Student: The target is methionine aminopeptidase from Saccharolobus solfataricus: MTEDELNKLLLAGKIAAKARDEVSLDVKASAKVLDICEEVESIIIENKAFPSFPCNISINSEAAHYSPTINDEKRIPEGAVVKLDLGAHIDGFISDTAITISLDSRYQRLLDASKTALEAAITNFKAGLSIGEIGRVIEKVIRAQGYKPIRNLGGHLIRRYELHAGVFIPNVYERGLGVIQSDSVYAIEPFATDGGGEVVEGKSITIYSLKNPNIKGLSSRENELIDFIYTRFNYLPFSERWLKEFSTNVDELRNNIKNLVKKGALRGYPILIEIKKGVVSQFEHTVIVKGDSIIVSTKSL

The starting nanobody, numbered sequentially along its chain, is: QVQLVESGGGVVQPGRSLRLSCAASGFTFSYYDMGWYRQAPGKQRELVASISSSGGSTNYADSVKGRFTISRDNSKNTMYLQMNSLKPEDTAVYYCAAGRYYKWGLEYDYWGQGTQVTVSS

The predicted pose of the binder on its target:
């Protein structure tokens, strides 16, 4: 990891933390989810970075993977528990962070469970530690508060232009996952729930990424869309909201996206929902491992 | 060492049934979502059925819905695929897979070697 690469990671982290902390204050009952996520993305762009993925805003039993659609009218309900998940990149050097806001004081212990688990995981995080031991720390804290960790969802290794680079950071103890590497970047994201402790896919798909740009049998228009996606987003996730410059006809755009997913050119990311419809809390930081030190790039300023 | 070992494949006549099993070892089976994939000659590998880590949620490809049933027994570290009313187009190598949700999608970390299913008269 060069000093230039580290500086880009640190700056991307500061920008993401700024967006998270400023916009979380606007998470209120009746606020449109579209307005919240556009504000996140605007702060990132105004600070000369790019969103590393579409702003996620997940409510109650929704754990992850909802981003507002074009002209989205969804509003935050009274008493909602809202996960705001966002990231920034500079030249593909990524930050990834999330916060949970509860509009219902009865869920404060649930929020504390995932937040304290994140703090404990970071305190223990170092090169050479078994990755499964991070899962043990997270699981212990969450269960001690009377909640369940989500066992089939977790954090990940990050590389340039790769949000998940093949290493899983678990929320429960697990052997055989290897050790934390120096000169590496990880997202640590404990999920706690009062439900069953697993997620399943819902029906809604609002987030996509390029999967295979070389699929045969595509129309000229479909190939143009693939080229547009690759040029703007590389293999990072994107929202239909970021494709308006390509096409102003929303129905046509959505049909093109659906066809490209069906043909295998794009990957869709269905919303993830807690299996028993339990309420979900998530807190997340990006951590840089350098030598024997760690740096939380997304810490509050 | 992680292993997924499929069994139960074979040659059967159309309209008959087979039950596939996938025995898992070397990892915490109950933490993983499981899937059955199949690949016919000259075709891309496709998802047949999937089951959540607790067994509480299942999904099926349209081509097998109503005929195939996925299940799991976490006490035996085993997943099953009951295949009823088999058709020649079900002929393929069937693979067991285990995965978890990274933030950006379900990733199948472990794969079996496959078992052949052939449906012919």
């Amino acid at each position: 990891m060069t000093e230039d690469e580290l500086n880009k990671l640190l700056l991307a982290g500061k920008i993401a933390a700024k967006a998270r902390d400023e916009v979380s204050l606007d998470v209120k009952a009746s606020a449109k989810v579209l307005d919240i996520c556009e504000e996140v993305e605007s702060i990132i762009i105004e600070n000369k970075a790019f969103p590393s993925f579409p702003c996620n805003i997940s409510i109650n039993s929704e754990a992850a993977h909802y981003s507002p659609t074009i002209n989205d009218e969804k509003r935050i309900p009274e008493g909602a528990v809202v996960k705001l998940d966002l990231g920034a990149h500079i030249d593909g050097f990524i930050s990834d962070t999330a916060i949970t806001i509860s509009l219902d004081s009865r869920y404060q212990r649930l929020l504390d469970a995932s937040k304290t688990a994140l703090e404990a995981a970071i305190t223990n995080f170092k090169a050479g530690l078994s990755i499964g031991e991070i899962g043990r720390v997270i699981e212990k804290v969450i269960r001690a508060q009377g909640y369940k960790p989500i066992r089939n969802l977790g954090g990940h290794l990050i590389r340039r232009y790769e949000l998940h680079a093949g290493v899983f950071i678990p929320n429960v103890y697990e052997r055989g996952l290897g050790v934390i590497q120096s000169d590496s970047v990880y997202a640590i994201e404990p999920f706690a729930t009062d439900g069953g402790g697993e997620v399943v896919e819902g029906k809604s798909i609002t987030i996509y990424s390029l999967k295979n740009p070389n699929i045969k049998g595509l129309s000229s228009r479909e190939n143009e869309l693939i080229d547009f996606i690759y040029t703007r987003f590389n293999y990072l996730p994107f929202s239909e909201r970021w494709l308006k410059e390509f096409s102003t006809n929303v129905d046509e755009l959505r049909n093109n996206i659906k066809n490209l997913v069906k043909k295998g050119a794009l990957r869709g990311y269905p919303i993830l929902i807690e299996i028993k419809k339990g309420v979900v809390s998530q807190f997340e930081h990006t951590v840089i491992v350098k030598g024997d030190s760690i740096i939380v790039s997304t810490k509050s300023l | 060492q992680v292993q997924l070992v499929e069994s139960g494949g074979g040659v059967v006549q159309p309209g008959r049934s087979l039950r596939l099993s996938c025995a898992a070892s070397g990892f915490t089976f109950s933490y993983y979502d499981m899937g059955w994939y199949r690949q016919a000659p000259g075709k891309q590998r496709e998802l047949v059925a999937s089951i959540s880590s607790s067994g509480g949620s299942t999904n099926y490809a349209d081509s097998v819905k109503g005929r195939f049933t996925i299940s799991r027994d976490n006490s035996k570290n085993t997943m099953y695929l009951q295949m009823n009313s088999l058709k020649p187009e079900d002929t393929a190598v069937y693979y067991c897979a285990a995965g978890r949700y990274y933030k950006w999608g379900l990733e199948y970390d472990y794969w079996g070697q496959g078992t052949q299913v052939t449906v012919s008269s």

All structures and binding outcomes here are computed rather than measured.

Is S50T+K103E+E107S better, worse or the same as the starting nanobody?

Tutor: Worse, by prediction. Binder K103, in CDR3, forms salt bridges with target D85, D96 and E284, so glutamate puts a negative charge among acids. S107 also loses the salt bridge to target R267, while position 50 makes no lasting contact either way. Repulsion is a likely cause, though the substitutions aren't separated.

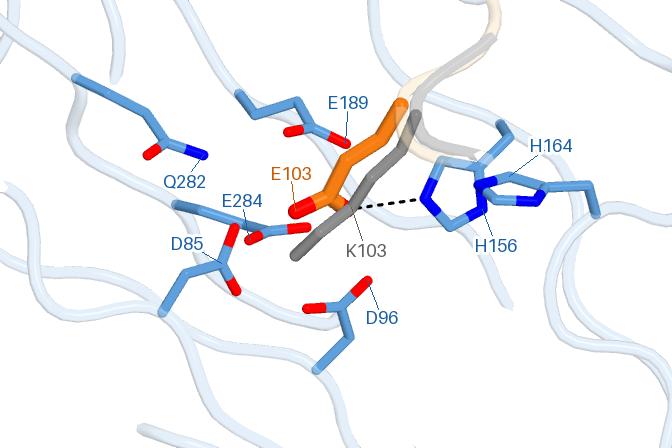
K103E near target D85, D96, E189 and E284, with the old side chain gray, the new one orange and target residues blue. Each close-up shows one of several predicted models, with close polar atoms joined by dashes; the text follows the consensus of the predictions, so the two can differ.

Student: Does D33N+S53G+W104F hurt binding?

Tutor: No, it is predicted to help, and this becomes the parent sequence. In CDR1, N33 keeps the hydrogen bond to target N152 without placing a negative charge near target E198. In CDR2, G53 gives up serine's hydrogen bonds to target R151 and E198 but keeps its backbone bond to E198. F104 fills tryptophan's largely hydrophobic pocket, adding contact with target N56 and a backbone bond to target H65. Any of the three could contribute.

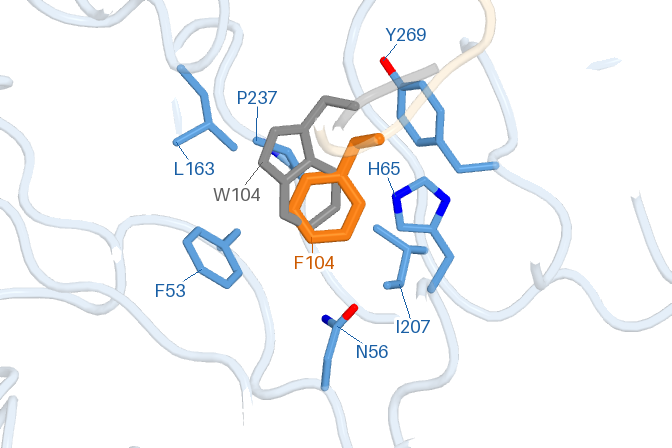
W104F among target F53, N56, H65, L163, I207, P237 and Y269.

Student: Before I put S50R+S57E+Y108W on the order sheet, does it hurt binding?

Tutor: No, it's essentially neutral in the model, so the parent stays. R50 gains a salt bridge to target E201, E57 rests against target V200 as serine does, and position 108 stays out of steady contact. Binder N33 and Y101 lose hydrogen bonds, possibly offsetting the bridge.

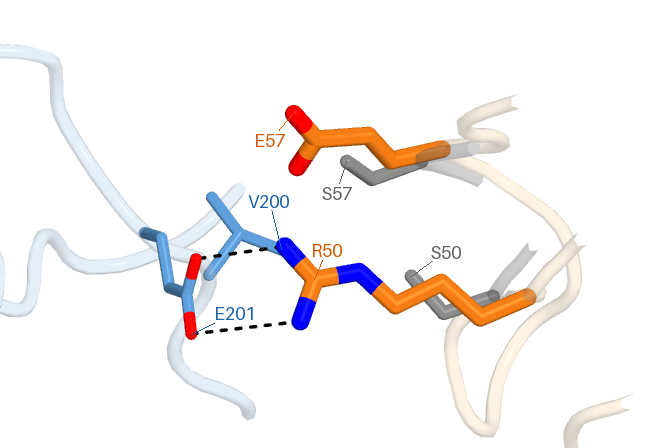
S50R+S57E beside target V200 and E201.

Student: What's the verdict on Y102F+E107Y?

Tutor: Neutral: predicted binding is unchanged, and neither is kept. F102 preserves the ring's packing but lacks the hydroxyl that bonds to the backbone of target G166. Y107 gives up the salt bridge to target R267 and only grazes G166. Neither polar contact appears essential.

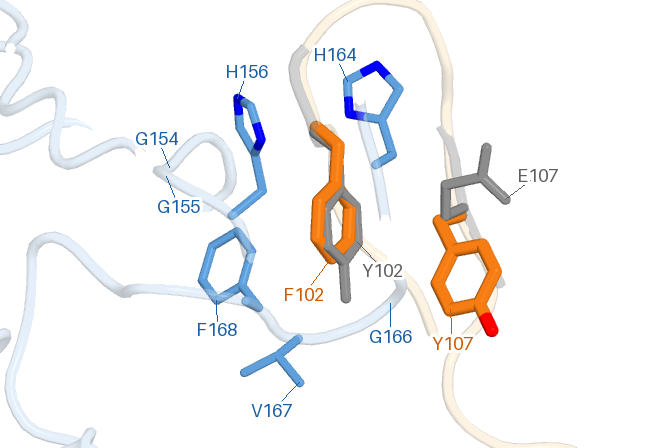
Y102F+E107Y near target H156, H164, G166, V167 and F168.

Student: Is S50R alone better, worse or the same as the parent sequence?

Tutor: The same, as computed, so it isn't adopted. The bridge to target E201 forms again, while binder Y102 loses its hold on target G166. An added salt bridge need not improve the whole interface.

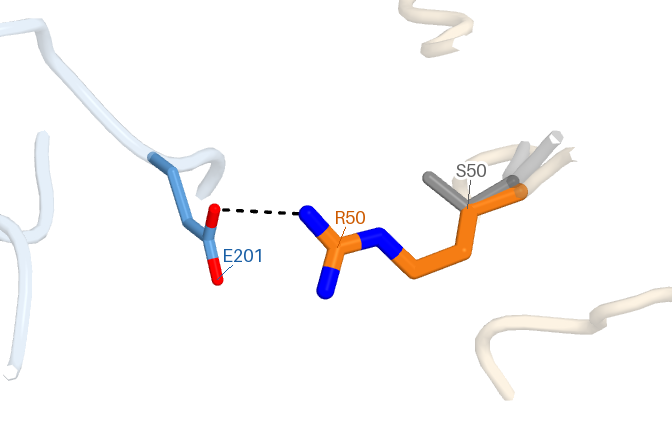
S50R beside target E201.

Student: Does N33D+E107T hurt binding?

Tutor: No, predicted binding is essentially unchanged, and the parent stays. D33 still hydrogen-bonds to target N152, and T107 lies against target H164 without bridging to R267. Asparagine at 33 therefore seems unlikely to explain the second round's gain alone.

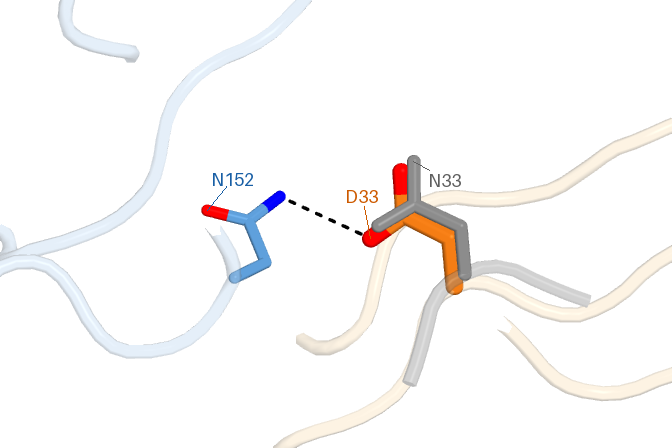
N33D beside target N152.

Student: Before I order N33D+F104W+E107D, does binding suffer?

Tutor: No, it's expected to be neutral, and the parent is retained. D33 sits near the like charge of target E198, W104 loses the target N56 contact and H65 backbone bond, and D107 trades the R267 bridge for a hydrogen bond to target H164. Two second-round substitutions are undone without apparent cost, which points to S53G as the useful one, although E107D clouds that inference.

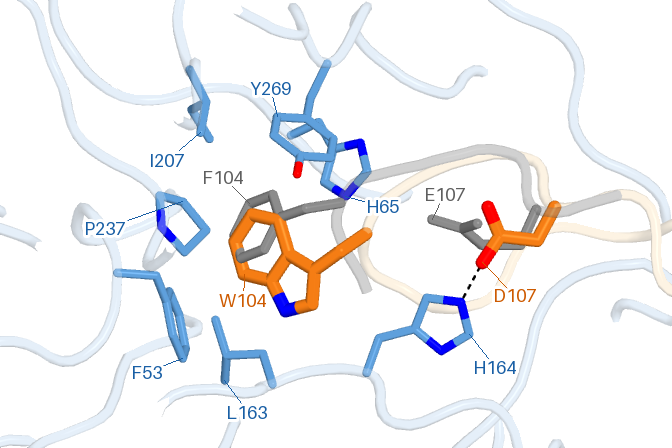
F104W+E107D among target F53, H65, L163, H164 and Y269.

Student: What's the verdict on S57D+E107Y?

Tutor: Favourable: predicted binding improves, and both enter the parent sequence. D57, in CDR2, keeps serine's contact with target V200. Y107 lies against target H164 but loses the R267 bridge. These contacts don't explain the gain. E107Y is neutral alongside Y102F, so D57 or the combination may matter.

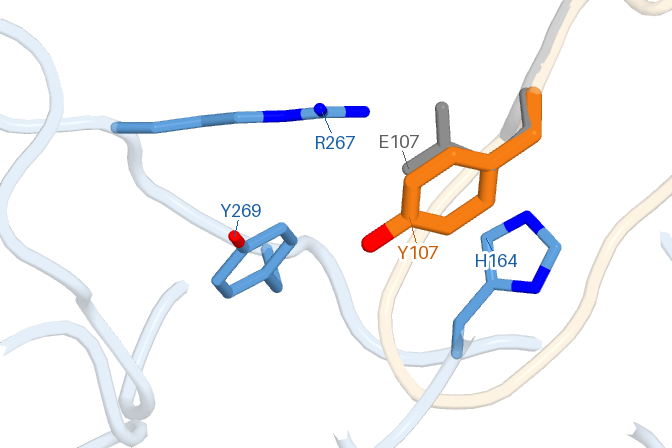
E107Y near target H164, R267 and Y269.

Student: How does Y102H+Y108W+Y110H compare with this parent?

Tutor: It is predicted to be worse, and is dropped. H102 hydrogen-bonds to target H164 but loses tyrosine's packing against H156 and V167. Binder F104 also loses target N56, H65 and I207. Positions 108 and 110 have little or no target contact, so the smaller, more polar ring at 102 is the likeliest cause.

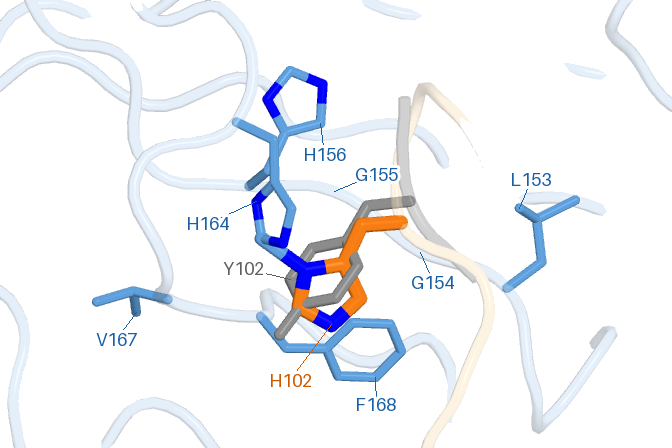
Y102H near target H156, H164, V167 and F168.

Student: Does F104M hurt binding?

Tutor: Yes, modelled binding weakens, so F104 stays. Methionine keeps target L163, P237 and Y269 and adds H164, but loses F53, N56, H65 and I207. Binder Y101 also loses its backbone bond to target G154. In this loop, the flexible side chain seems to seat less fully.

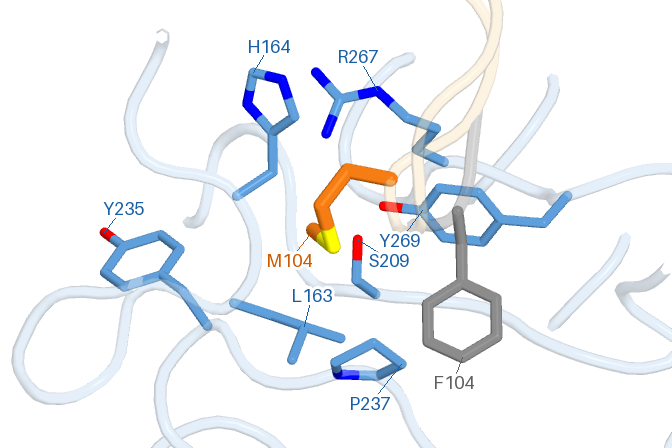
F104M near target L163, H164, P237 and Y269.

Student: Before Y107L goes on the order sheet, does it cost any binding?

Tutor: No, the prediction is essentially neutral, and Y107 stays. Leucine leaves target H164 and only brushes G166, while hydrogen bonds elsewhere in CDR3 are both gained and lost. The aromatic ring looks dispensable here.

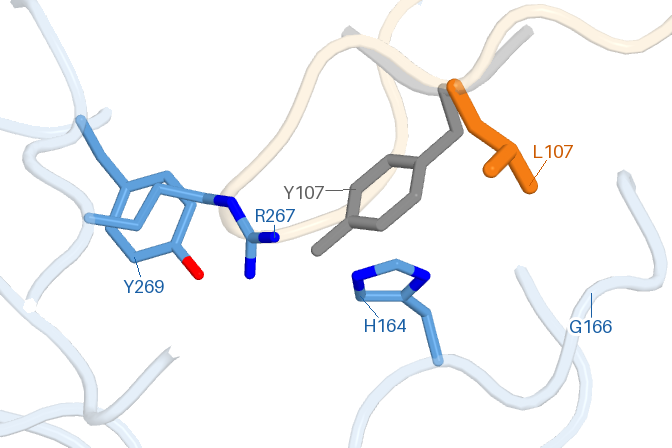
Y107L near target H164, G166 and R267.

Student: What's the verdict on D57S+Y107S?

Tutor: Unfavourable, with weaker predicted binding, so the parent stands. S57 still touches target V200, while S107 loses target H164. Since leucine loses that contact harmlessly, removing D57 may be responsible, though serine could also be too small at 107.

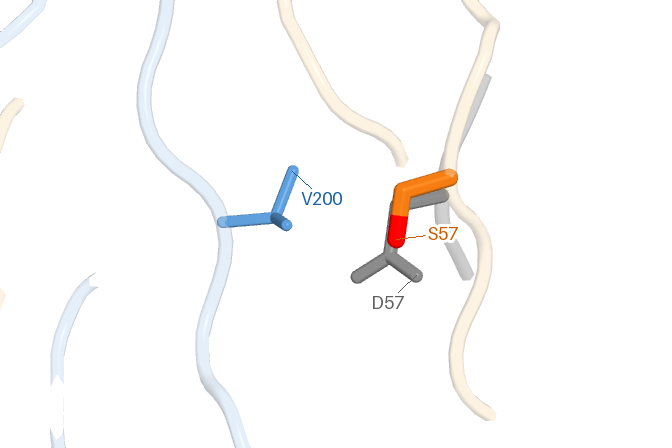
D57S beside target V200.

Student: Is K103G+F104M better, worse or the same?

Tutor: Slightly better in the prediction, making it the new parent sequence. G103 gives up lysine's salt bridges to target D85, D96, E189 and E284, and makes a backbone bond to H65. M104 now reaches all of phenylalanine's partners except target N56, and its backbone also bonds to H65. Because F104M alone is worse, K103G accounts for the recovery. Glycine may free the loop to seat methionine, and the cost of stripping water from lysine may cancel much of what its bridges offer.

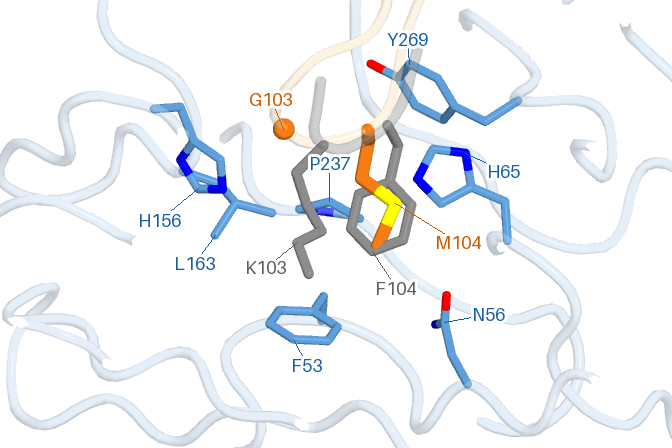
K103G+F104M among target F53, H65, H156, L163, P237 and Y269.

Student: Does S54W hurt binding?

Tutor: Yes, it is predicted to, and S54 stays. Tryptophan keeps this CDR2 position's backbone bond to target E198 and lies against E198 and I275, but loses serine's side-chain hydrogen bond. A small hydroxyl probably suits that carboxylate better than a bulky ring.

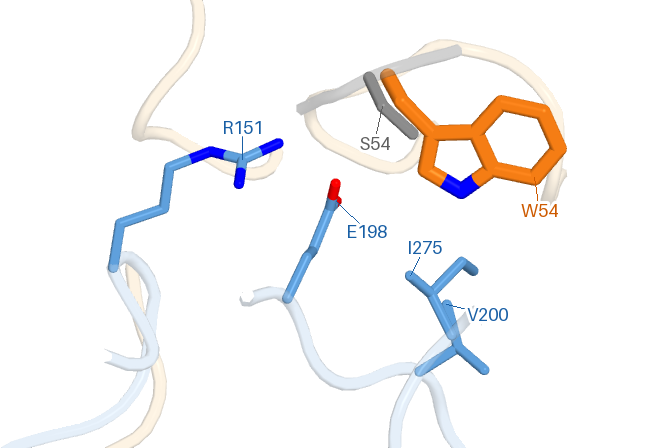
S54W near target E198 and I275.

Student: Before I order Y31F, does it hurt binding?

Tutor: No, it's computed to be neutral, so Y31 remains. Either ring at this CDR1 position rests against target R151 and V172, suggesting the hydroxyl adds little.

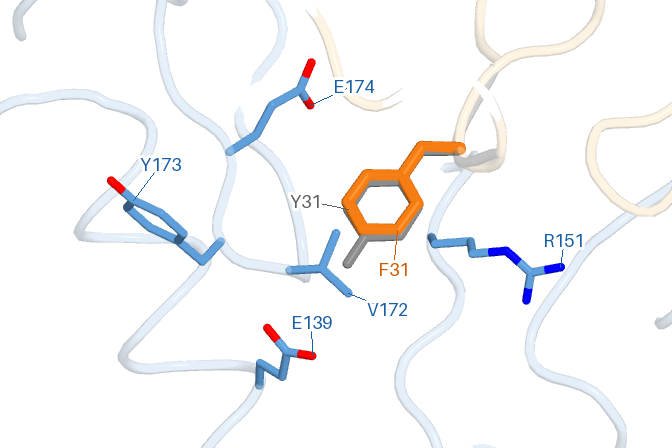
Y31F near target R151 and V172.

Student: Which design is best overall?

Tutor: The one carrying D33N+S53G+S57D+K103G+W104M+E107Y. It is predicted to bind far better than the start, with a confidently modelled interface: QVQLVESGGGVVQPGRSLRLSCAASGFTFSYYNMGWYRQAPGKQRELVASISGSGGDTNYADSVKGRFTISRDNSKNTMYLQMNSLKPEDTAVYYCAAGRYYGMGLYYDYWGQGTQVTVSS

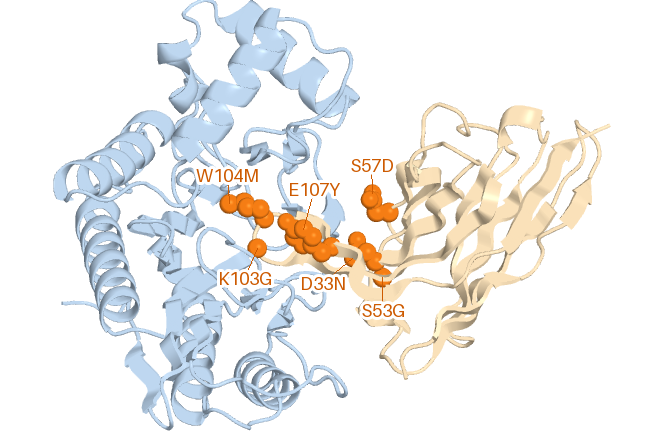
The final complex, with the target pale blue, the binder pale orange and side chains that differ from the start as orange spheres.

Student: What does this target want from a binder?

Tutor: The predictions favour an interface carried by CDR3. Binder R100 bridges to target E174, and Y101 pairs with the backbone of target N152 and G154, though neither is varied. Position 102 suits tyrosine or phenylalanine. Position 104 suits a hydrophobic side chain in the pocket around target F53, L163 and Y269: an aromatic ring, or methionine when glycine precedes it. Position 107 is fairly tolerant.

Around that core, they favour a ring at binder 31, a hydrogen-bonding group at 33, serine at 54, and probably glycine at 53 and aspartate at 57. They argue against tryptophan at 54 and methionine at 104 beside K103. Less certainly, since these come with other substitutions, they disfavour histidine at 102, serines at both 57 and 107, and an acid at 103 facing the target's acidic cluster.